The target is a putative toxin-antitoxin system toxin component of the PIN family, from Chloroflexota.

Target sequence: MTRAVLDTNVWIGAILRFGAAHQLYLRAEAGDYTAVASHPILHEIVRTLRAYFNLPDESTYEWWLRLVGLCDVIQVTSLLNVVERDPDDNKFIECALDGHCKYVVSQDGDLLELGSYAGIQIIKLGRFLRLLESAS

Starting nanobody, numbered sequentially along the chain: EVQLLESGGGLVQPGGSLRLSCAASGRTSDIVIMAWFRQAPGKERELVSEIYGNGSTNYADSVKGRFTISRDNSKNTLYLQMNSLKPEDTAVYYCNAVTLYLRLRSEYWGQGTLVTVSS

Structure prediction before any mutation:
């Protein structure tokens, strides 16, 4: 089973839009891959929903419960400093490393510029979606 | 239910300006995104600009610096100020809204307003 970490903006697109990011949400729901997350990632998602989109607390809590139930939520023990320009983005690599993931899926230039780390590939969501389609 | 009604389209010369309006009605409190899309003849519908609940905005590269999205929450009205218009801006412009209540996500569209930019 393919294991991947989705960055926060991919999750936001999955929740709020109807495009390729939403297709990744549907495929995780269907069991086509395992979406791996950590508490720092989940907290960033719900903070973004509240702060940028003014999502009410009831709806924010419902999405928290959904994401906890959908994702393999792992305990992260690694501490990395491989994304120098944006240290907050290290959490995605840390989660992928400790969660034994092959991919980090992101549209962010700083993460994509890293390319890979410890066998983990950092790829765009369109490429990841094509990988899932070819494996079915 | 959310209903969206666009207005303000028309014929304008290159370099001119138009302001589009989109009146939102119904259950508008659950709206998390409002946006303008456009569809030129023979092309796919594309995002022009969007505005989020906190007032922050995003623009397509092709319109950045020329178009301004804004929202009047007291009137539940979305605006698109279009300046320095070019023939390639010719399209039907659609108002779009996304609502999210609990896990229920819904998308709403207006019927569109035609903008023609020609000399």
């Amino acid at each position: 089973m393919t294991r991947a970490v989705l960055d926060t903006n991919v999750w936001i697109g999955a929740i709020l839009r109807f495009g390729a990011a939403h297709q990744l949400y549907l495929r995780a729901e269907a069991g086509d891959y395992t979406a791996v997350a950590s508490h720092p990632i989940l907290h960033e998602i719900v903070r973004t929903l509240r702060a940028y989109f003014n999502l009410p607390d009831e709806s924010t809590y419902e999405w928290w419960l959904r994401l906890v139930g959908l994702c393999d939520v792992i305990q992260v023990t690694s501490l990395l400093n491989v994304v120098e320009r944006d240290p907050d983005d290290n959490k995605f690599i840390e989660c992928a490393l400790d969660g034994h993931c092959k991919y980090v899926v992101s549209q962010d230039g700083d993460l994509l510029e890293l390319g890979s780390y410890a066998g983990i590939q950092i790829i765009k969501l369109g490429r990841f979606l094509r990988l899932l389609e070819s494996a079915s | 239910e959310v209903q969206l009604l666009e207005s303000g389209g028309g014929l304008v010369q290159p370099g001119g300006s138009l302001r589009l309006s989109c009146a939102a009605s119904g259950r508008t409190s659950d709206i998390v995104i409002m946006a303008w899309f456009r569809q030129a003849p023979g092309k796919e519908r594309e995002l022009v600009s969007e505005i989020y609940g906190n007032g922050s905005t995003n623009y397509a590269d092709s319109v950045k610096g020329r178009f301004t999205i804004s929202r009047d929450n007291s009137k539940n009205t979305l605006y698109l100020q279009m300046n320095s218009l070019k023939p390639e801006d010719t399209a039907v412009y659609y108002c779009n809204a996304v609502t999210l209540y609990l896990r229920l996500r819904s998308e709403y569209w207006g019927q569109g307003t035609l903008v023609t930019v020609s000399s």

All structures and binding outcomes described here were computed, and none was measured.

## Round 1: L100V

The CDR3 replacement L100V was predicted to strengthen binding and became the incumbent. Leu100 had touched the target's Leu55 and Trp63, whereas valine reached only Leu55. The binder's Arg105 gained contact with the target's Ile15 and Trp63 while leaving Leu16, and the binder's Arg103 left Trp63. The smaller side chain may have given Arg105 room to settle.

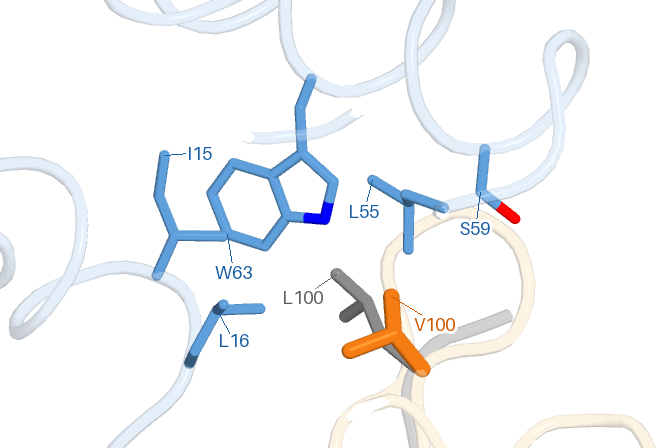
L100V, with the old side chain in gray, the new one in orange, and target residues including Leu55 and Trp63 in blue. Only one of the repeated predictions is pictured each time, with dashes for its possible hydrogen bonds; the description keeps to bonds found in a majority of the models.

## Round 2: N54D

N54D, in CDR2, gave a poorer predicted binder. Aspartate preserved both the packing and the main-chain hydrogen bond with the target's Tyr52, but lost asparagine's hydrogen bond to the backbone of target Ala51. A plausible reason is that a carboxylate cannot donate a hydrogen bond as an amide can.

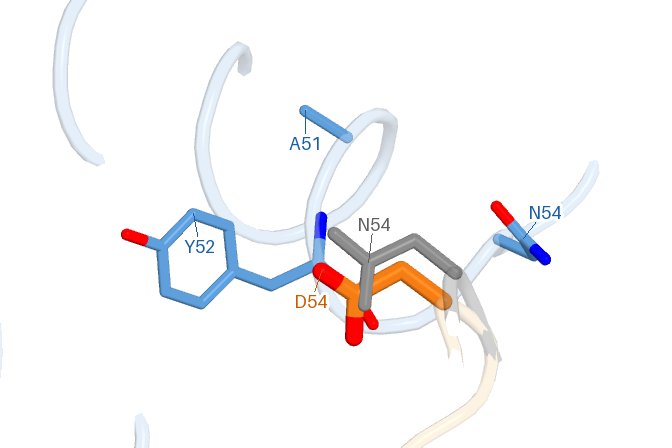
N54D beside the target's Ala51, Tyr52 and Asn54.

## Round 3: N54L

Leucine at the same position, N54L, was predicted to impair binding severely. The variant could not be placed reliably on the target, so no new contacts could be read. Removing the polar amide that had bonded to target Ala51 may have contributed.

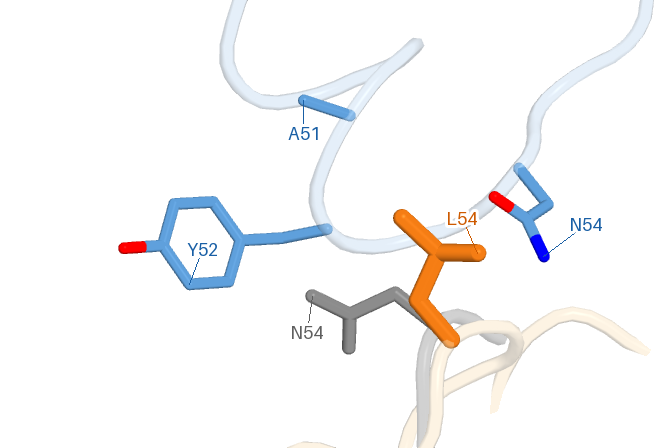
N54L laid onto the incumbent's pose, near target Ala51 and Tyr52.

## Round 4: Y52L

Y52L was predicted to be tolerated, without displacing the incumbent. The binder's Tyr52, in CDR2, had rested against the target's Phe53, and leucine touched both that ring and the target's own Tyr52. An aliphatic side chain apparently served this aromatic patch about as well.

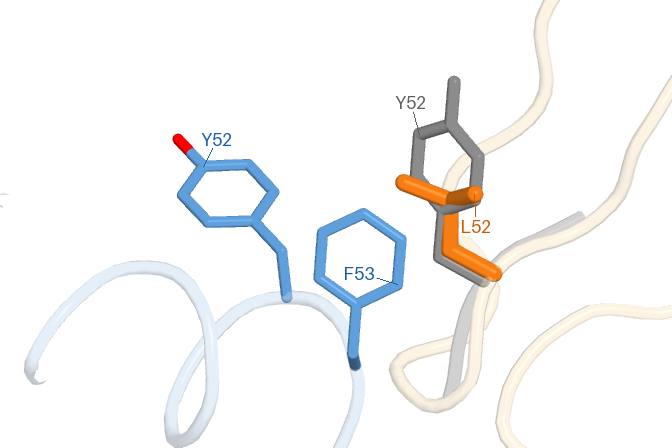
Y52L with the target's Tyr52 and Phe53.

## Round 5: R103L

R103L, in CDR3, was predicted to improve binding and was carried forward. Arginine had formed a salt bridge with the target's Glu62, but also lay against the like-charged Arg66. Leucine nestled against Glu62, Trp63 and Arg66 on that helix. Relief from repulsion and added nonpolar contact probably outweighed the lost salt bridge.

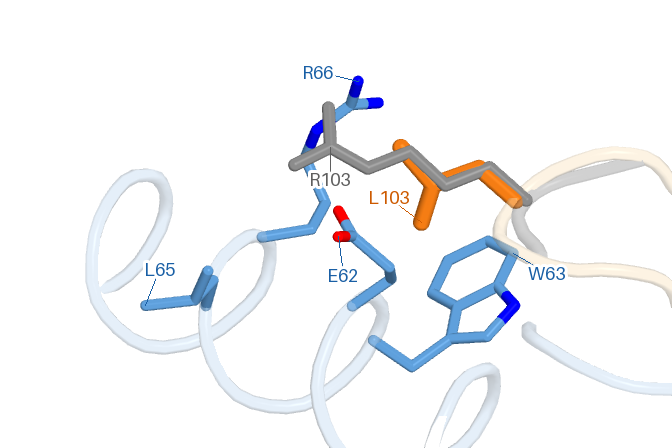
R103L alongside target Glu62, Trp63 and Arg66.

## Round 6: N54I

With N54I, predicted binding weakened sharply. Isoleucine kept the packing and main-chain bond with target Tyr52, but the bond to target Ala51 disappeared, as did the main-chain bond from the binder's Gly53 to target Tyr52. All three replacements here removed the amide, and the hydrophobic ones fared worst, suggesting that this turn favors asparagine's polarity and backbone preferences.

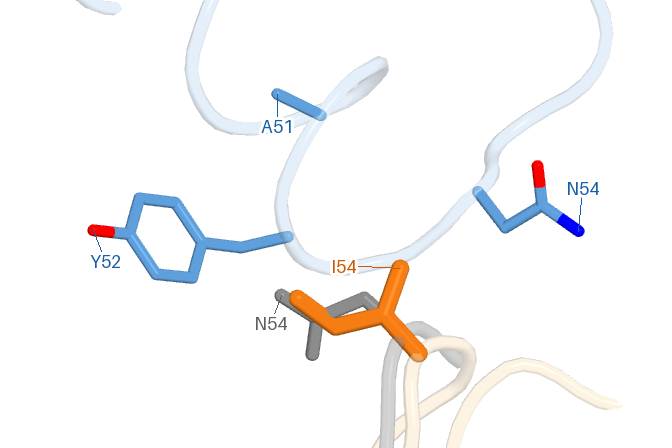
N54I near the target's Ala51 and Tyr52.

## Round 7: E107Q

E107Q, in CDR3, produced a better predicted binder and a new incumbent. Both side chains leaned on the target's Phe18, where a neutral amide may be easier to shield from water than a charge. Elsewhere, the binder's Tyr52 gained contact with target Tyr52 and its Ser56 hydrogen-bonded to that residue, while Gly53 lost its main-chain bond there. The binder's Ile33 also left target Arg17. These mixed shifts did not establish a cause.

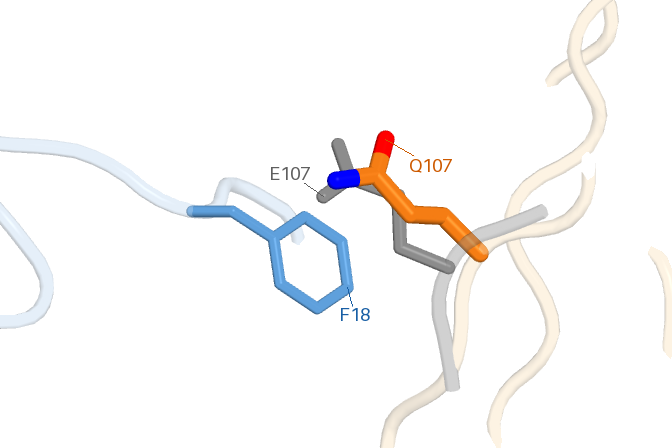
E107Q against the target's Phe18.

## Round 8: G53L

The CDR2 replacement G53L was predicted to be highly damaging. Glycine's backbone had hydrogen-bonded to the target's Asn54. Leucine instead pressed against target Phe53 and Asn54, and although the binder's Ile33 regained target Arg17, its Ser56 lost the bond to target Tyr52. The loop probably needed glycine's small size or flexibility for this close approach.

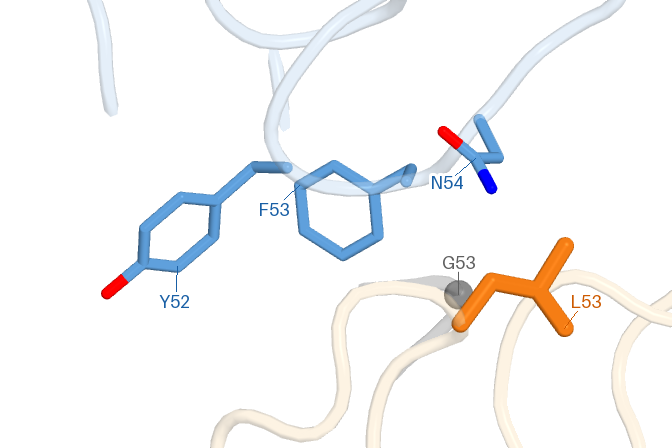
G53L beside target Tyr52, Phe53 and Asn54.

## Round 9: E50D

Predicted binding was essentially unchanged by E50D, in CDR2, and the incumbent stayed. The shorter acid retained the salt bridge with the target's Arg17. The binder's Ile33 regained Arg17 and its Gly53 recovered the main-chain bond to target Tyr52, while Ser56 let go of that tyrosine. Charge seemed to matter more than reach.

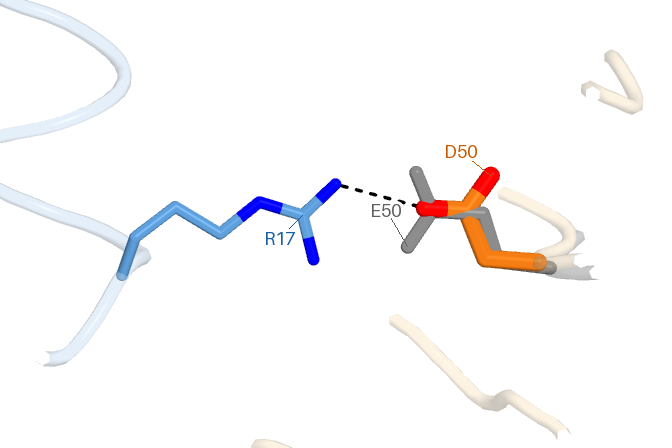
E50D with the target's Arg17.

## Round 10: L103E

L103E was predicted to weaken binding. Of leucine's contacts with target Glu62, Trp63 and Arg66, glutamate retained only Arg66, and it brought a negative charge close to Glu62. The binder's Leu102 also lost touch with Glu62. Together with the earlier arginine, this suggested that either charge meets a repelling neighbor here.

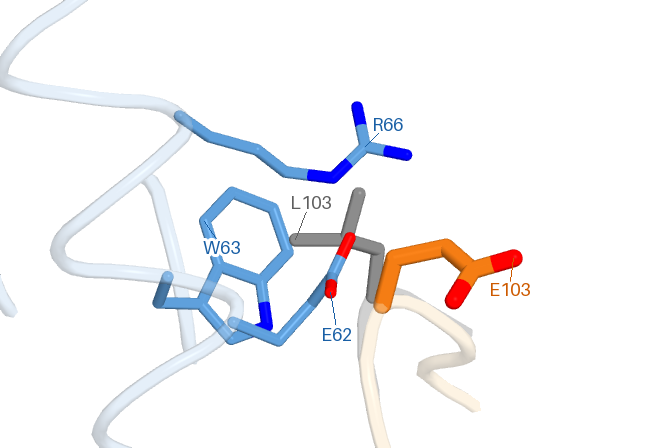
L103E among target Glu62, Trp63 and Arg66.

## Round 11: V100M

V100M made a poorer predicted binder. Methionine reached beyond valine's partner, target Leu55, to Ile15, Leu16 and Trp63, and the binder's Ile33 and Gly53 regained their contacts with target Arg17 and Tyr52, respectively. However, the binder's Arg105 lost its backbone bond to Ile15 and its packing with Ile15 and Trp63. Like the original leucine, methionine seemed to occupy space better used by Arg105.

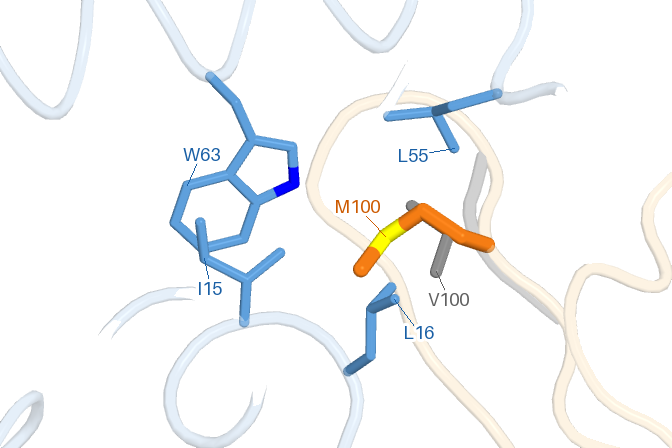
V100M with the target's Ile15, Leu16, Leu55 and Trp63.

## Round 12: S56N

S56N, in CDR2, was predicted to be neutral and was not kept. Asparagine touched and hydrogen-bonded to the target's Tyr52 just as serine had, so the extra size brought no evident benefit.

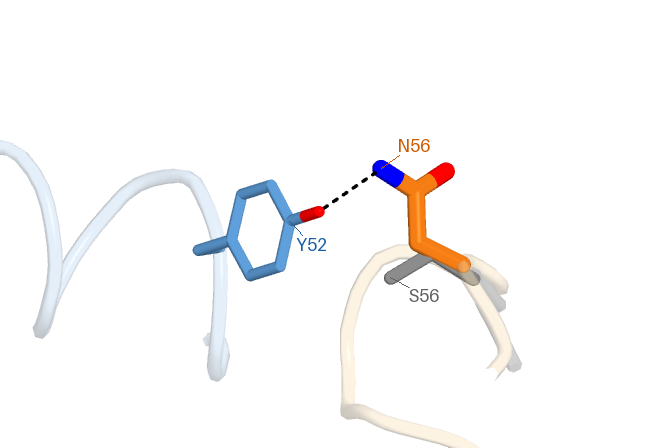
S56N next to the target's Tyr52.

## Round 13: S56V

S56V likewise left predicted binding about level with the incumbent, which stayed. Valine lay against target Tyr52 without serine's hydrogen bond. Possibly in compensation, the binder's Gly53 regained its main-chain bond to that tyrosine, and its Asn54 recovered the bond to target Ala51, which the incumbent by then lacked.

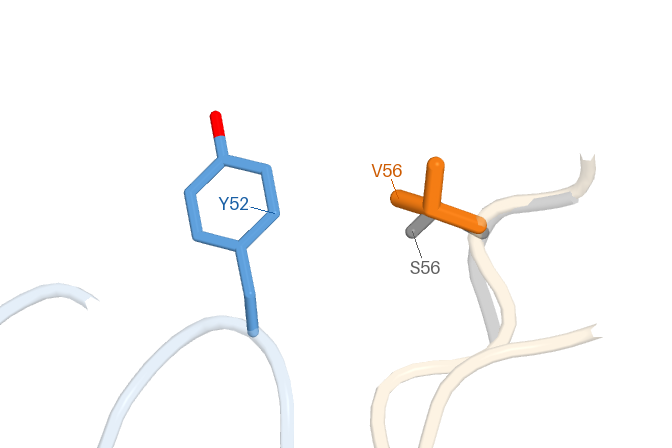
S56V against the target's Tyr52.

## Round 14: I33T

In CDR1, I33T was predicted to impair binding. Isoleucine had spanned the target's Leu16 and Phe53, whereas threonine touched only Phe53. The smaller, more polar residue presumably covered this hydrophobic patch less well.

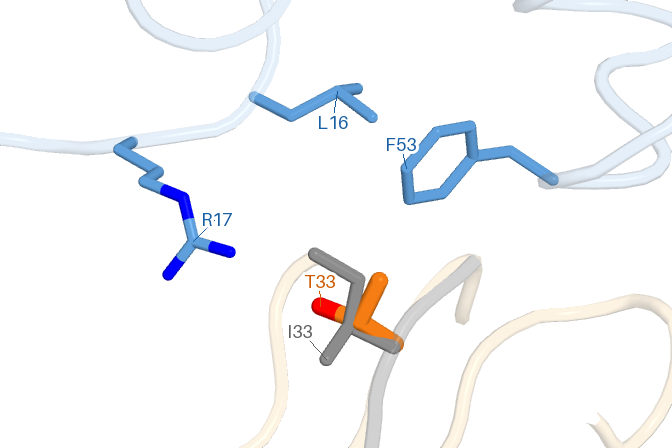
I33T near target Leu16, Arg17 and Phe53.

## Round 15: R105Y

The CDR3 replacement R105Y was predicted to be damaging. Arginine had hydrogen-bonded to the target's His22 and the backbone of Ile15 and Arg17, while lying among Ile15, Phe18, His22 and Trp63. Tyrosine merely contacted Leu16 and Arg17. The binder's Glu50 lost its salt bridge to Arg17, its Val98 left Phe18, and its Ile33 shifted from Leu16 to Phe18. A rigid ring evidently could not stand in for arginine's long chain and hydrogen-bond donors.

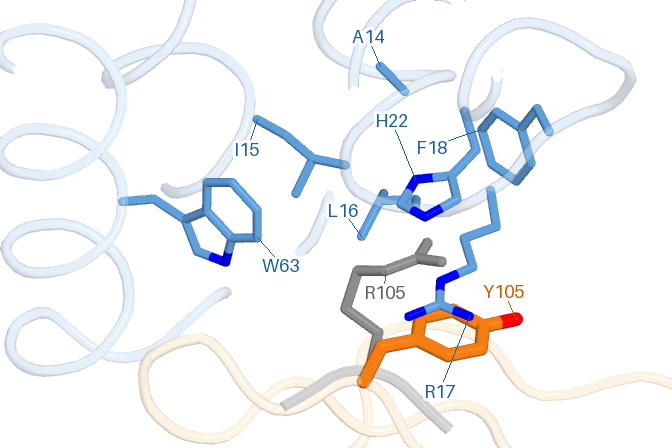
R105Y with target residues including Ile15, Leu16, Arg17, Phe18, His22 and Trp63.

## Round 16: V32D

V32D, in CDR1, was predicted to weaken binding drastically. Valine had rested on the target's Leu55, and the aspartate variant yielded no trustworthy arrangement of the complex. Placing a charge against that nonpolar surface is a likely, though unconfirmed, explanation.

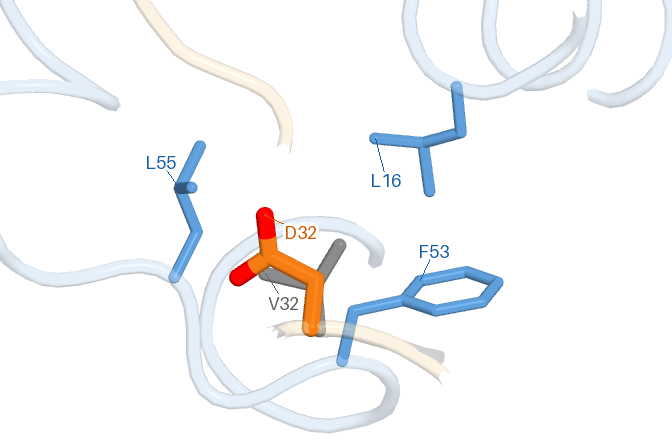
V32D laid onto the incumbent's pose, near target Leu16, Phe53 and Leu55.

## The final design

The best design combined L100V, R103L and E107Q. It was a far better predicted binder than the starting nanobody, and its interface was modelled with confidence.

Final sequence: EVQLLESGGGLVQPGGSLRLSCAASGRTSDIVIMAWFRQAPGKERELVSEIYGNGSTNYADSVKGRFTISRDNSKNTLYLQMNSLKPEDTAVYYCNAVTVYLLLRSQYWGQGTLVTVSS

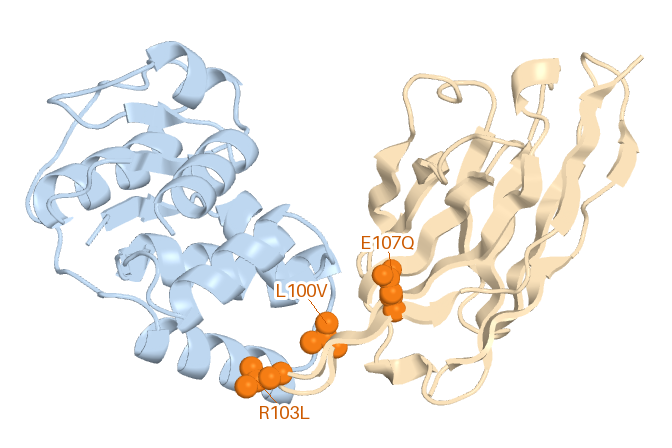
The final complex, with the target in pale blue, the binder in pale orange, and side chains that differ from the start as orange spheres.

## What the target wants

The predictions favored hydrophobic cover for the target's Leu16, Phe53 and Leu55, supplied by the binder's Ile33, Val32 and Val100. Position 100 did best with a compact side chain, apparently leaving Arg105 room to bond with target His22 and the nearby backbone. Along the helix bearing target Glu62, Trp63 and Arg66, leucine at binder position 103 beat either charge, while neighboring Leu102, never varied, added packing and backbone hydrogen bonds. Beside target Phe18, neutral glutamine at binder position 107 was preferred to glutamate.

In CDR2, the predictions favored keeping Gly53 and Asn54 against the target's Tyr52 to Asn54 segment. Either acid at binder position 50 paired with target Arg17, and binder positions 52 and 56 tolerated the alternatives tried. The largest predicted penalties came from bulk at binder position 53, hydrophobic residues at 54 and an acid at 32, making these the changes most worth avoiding.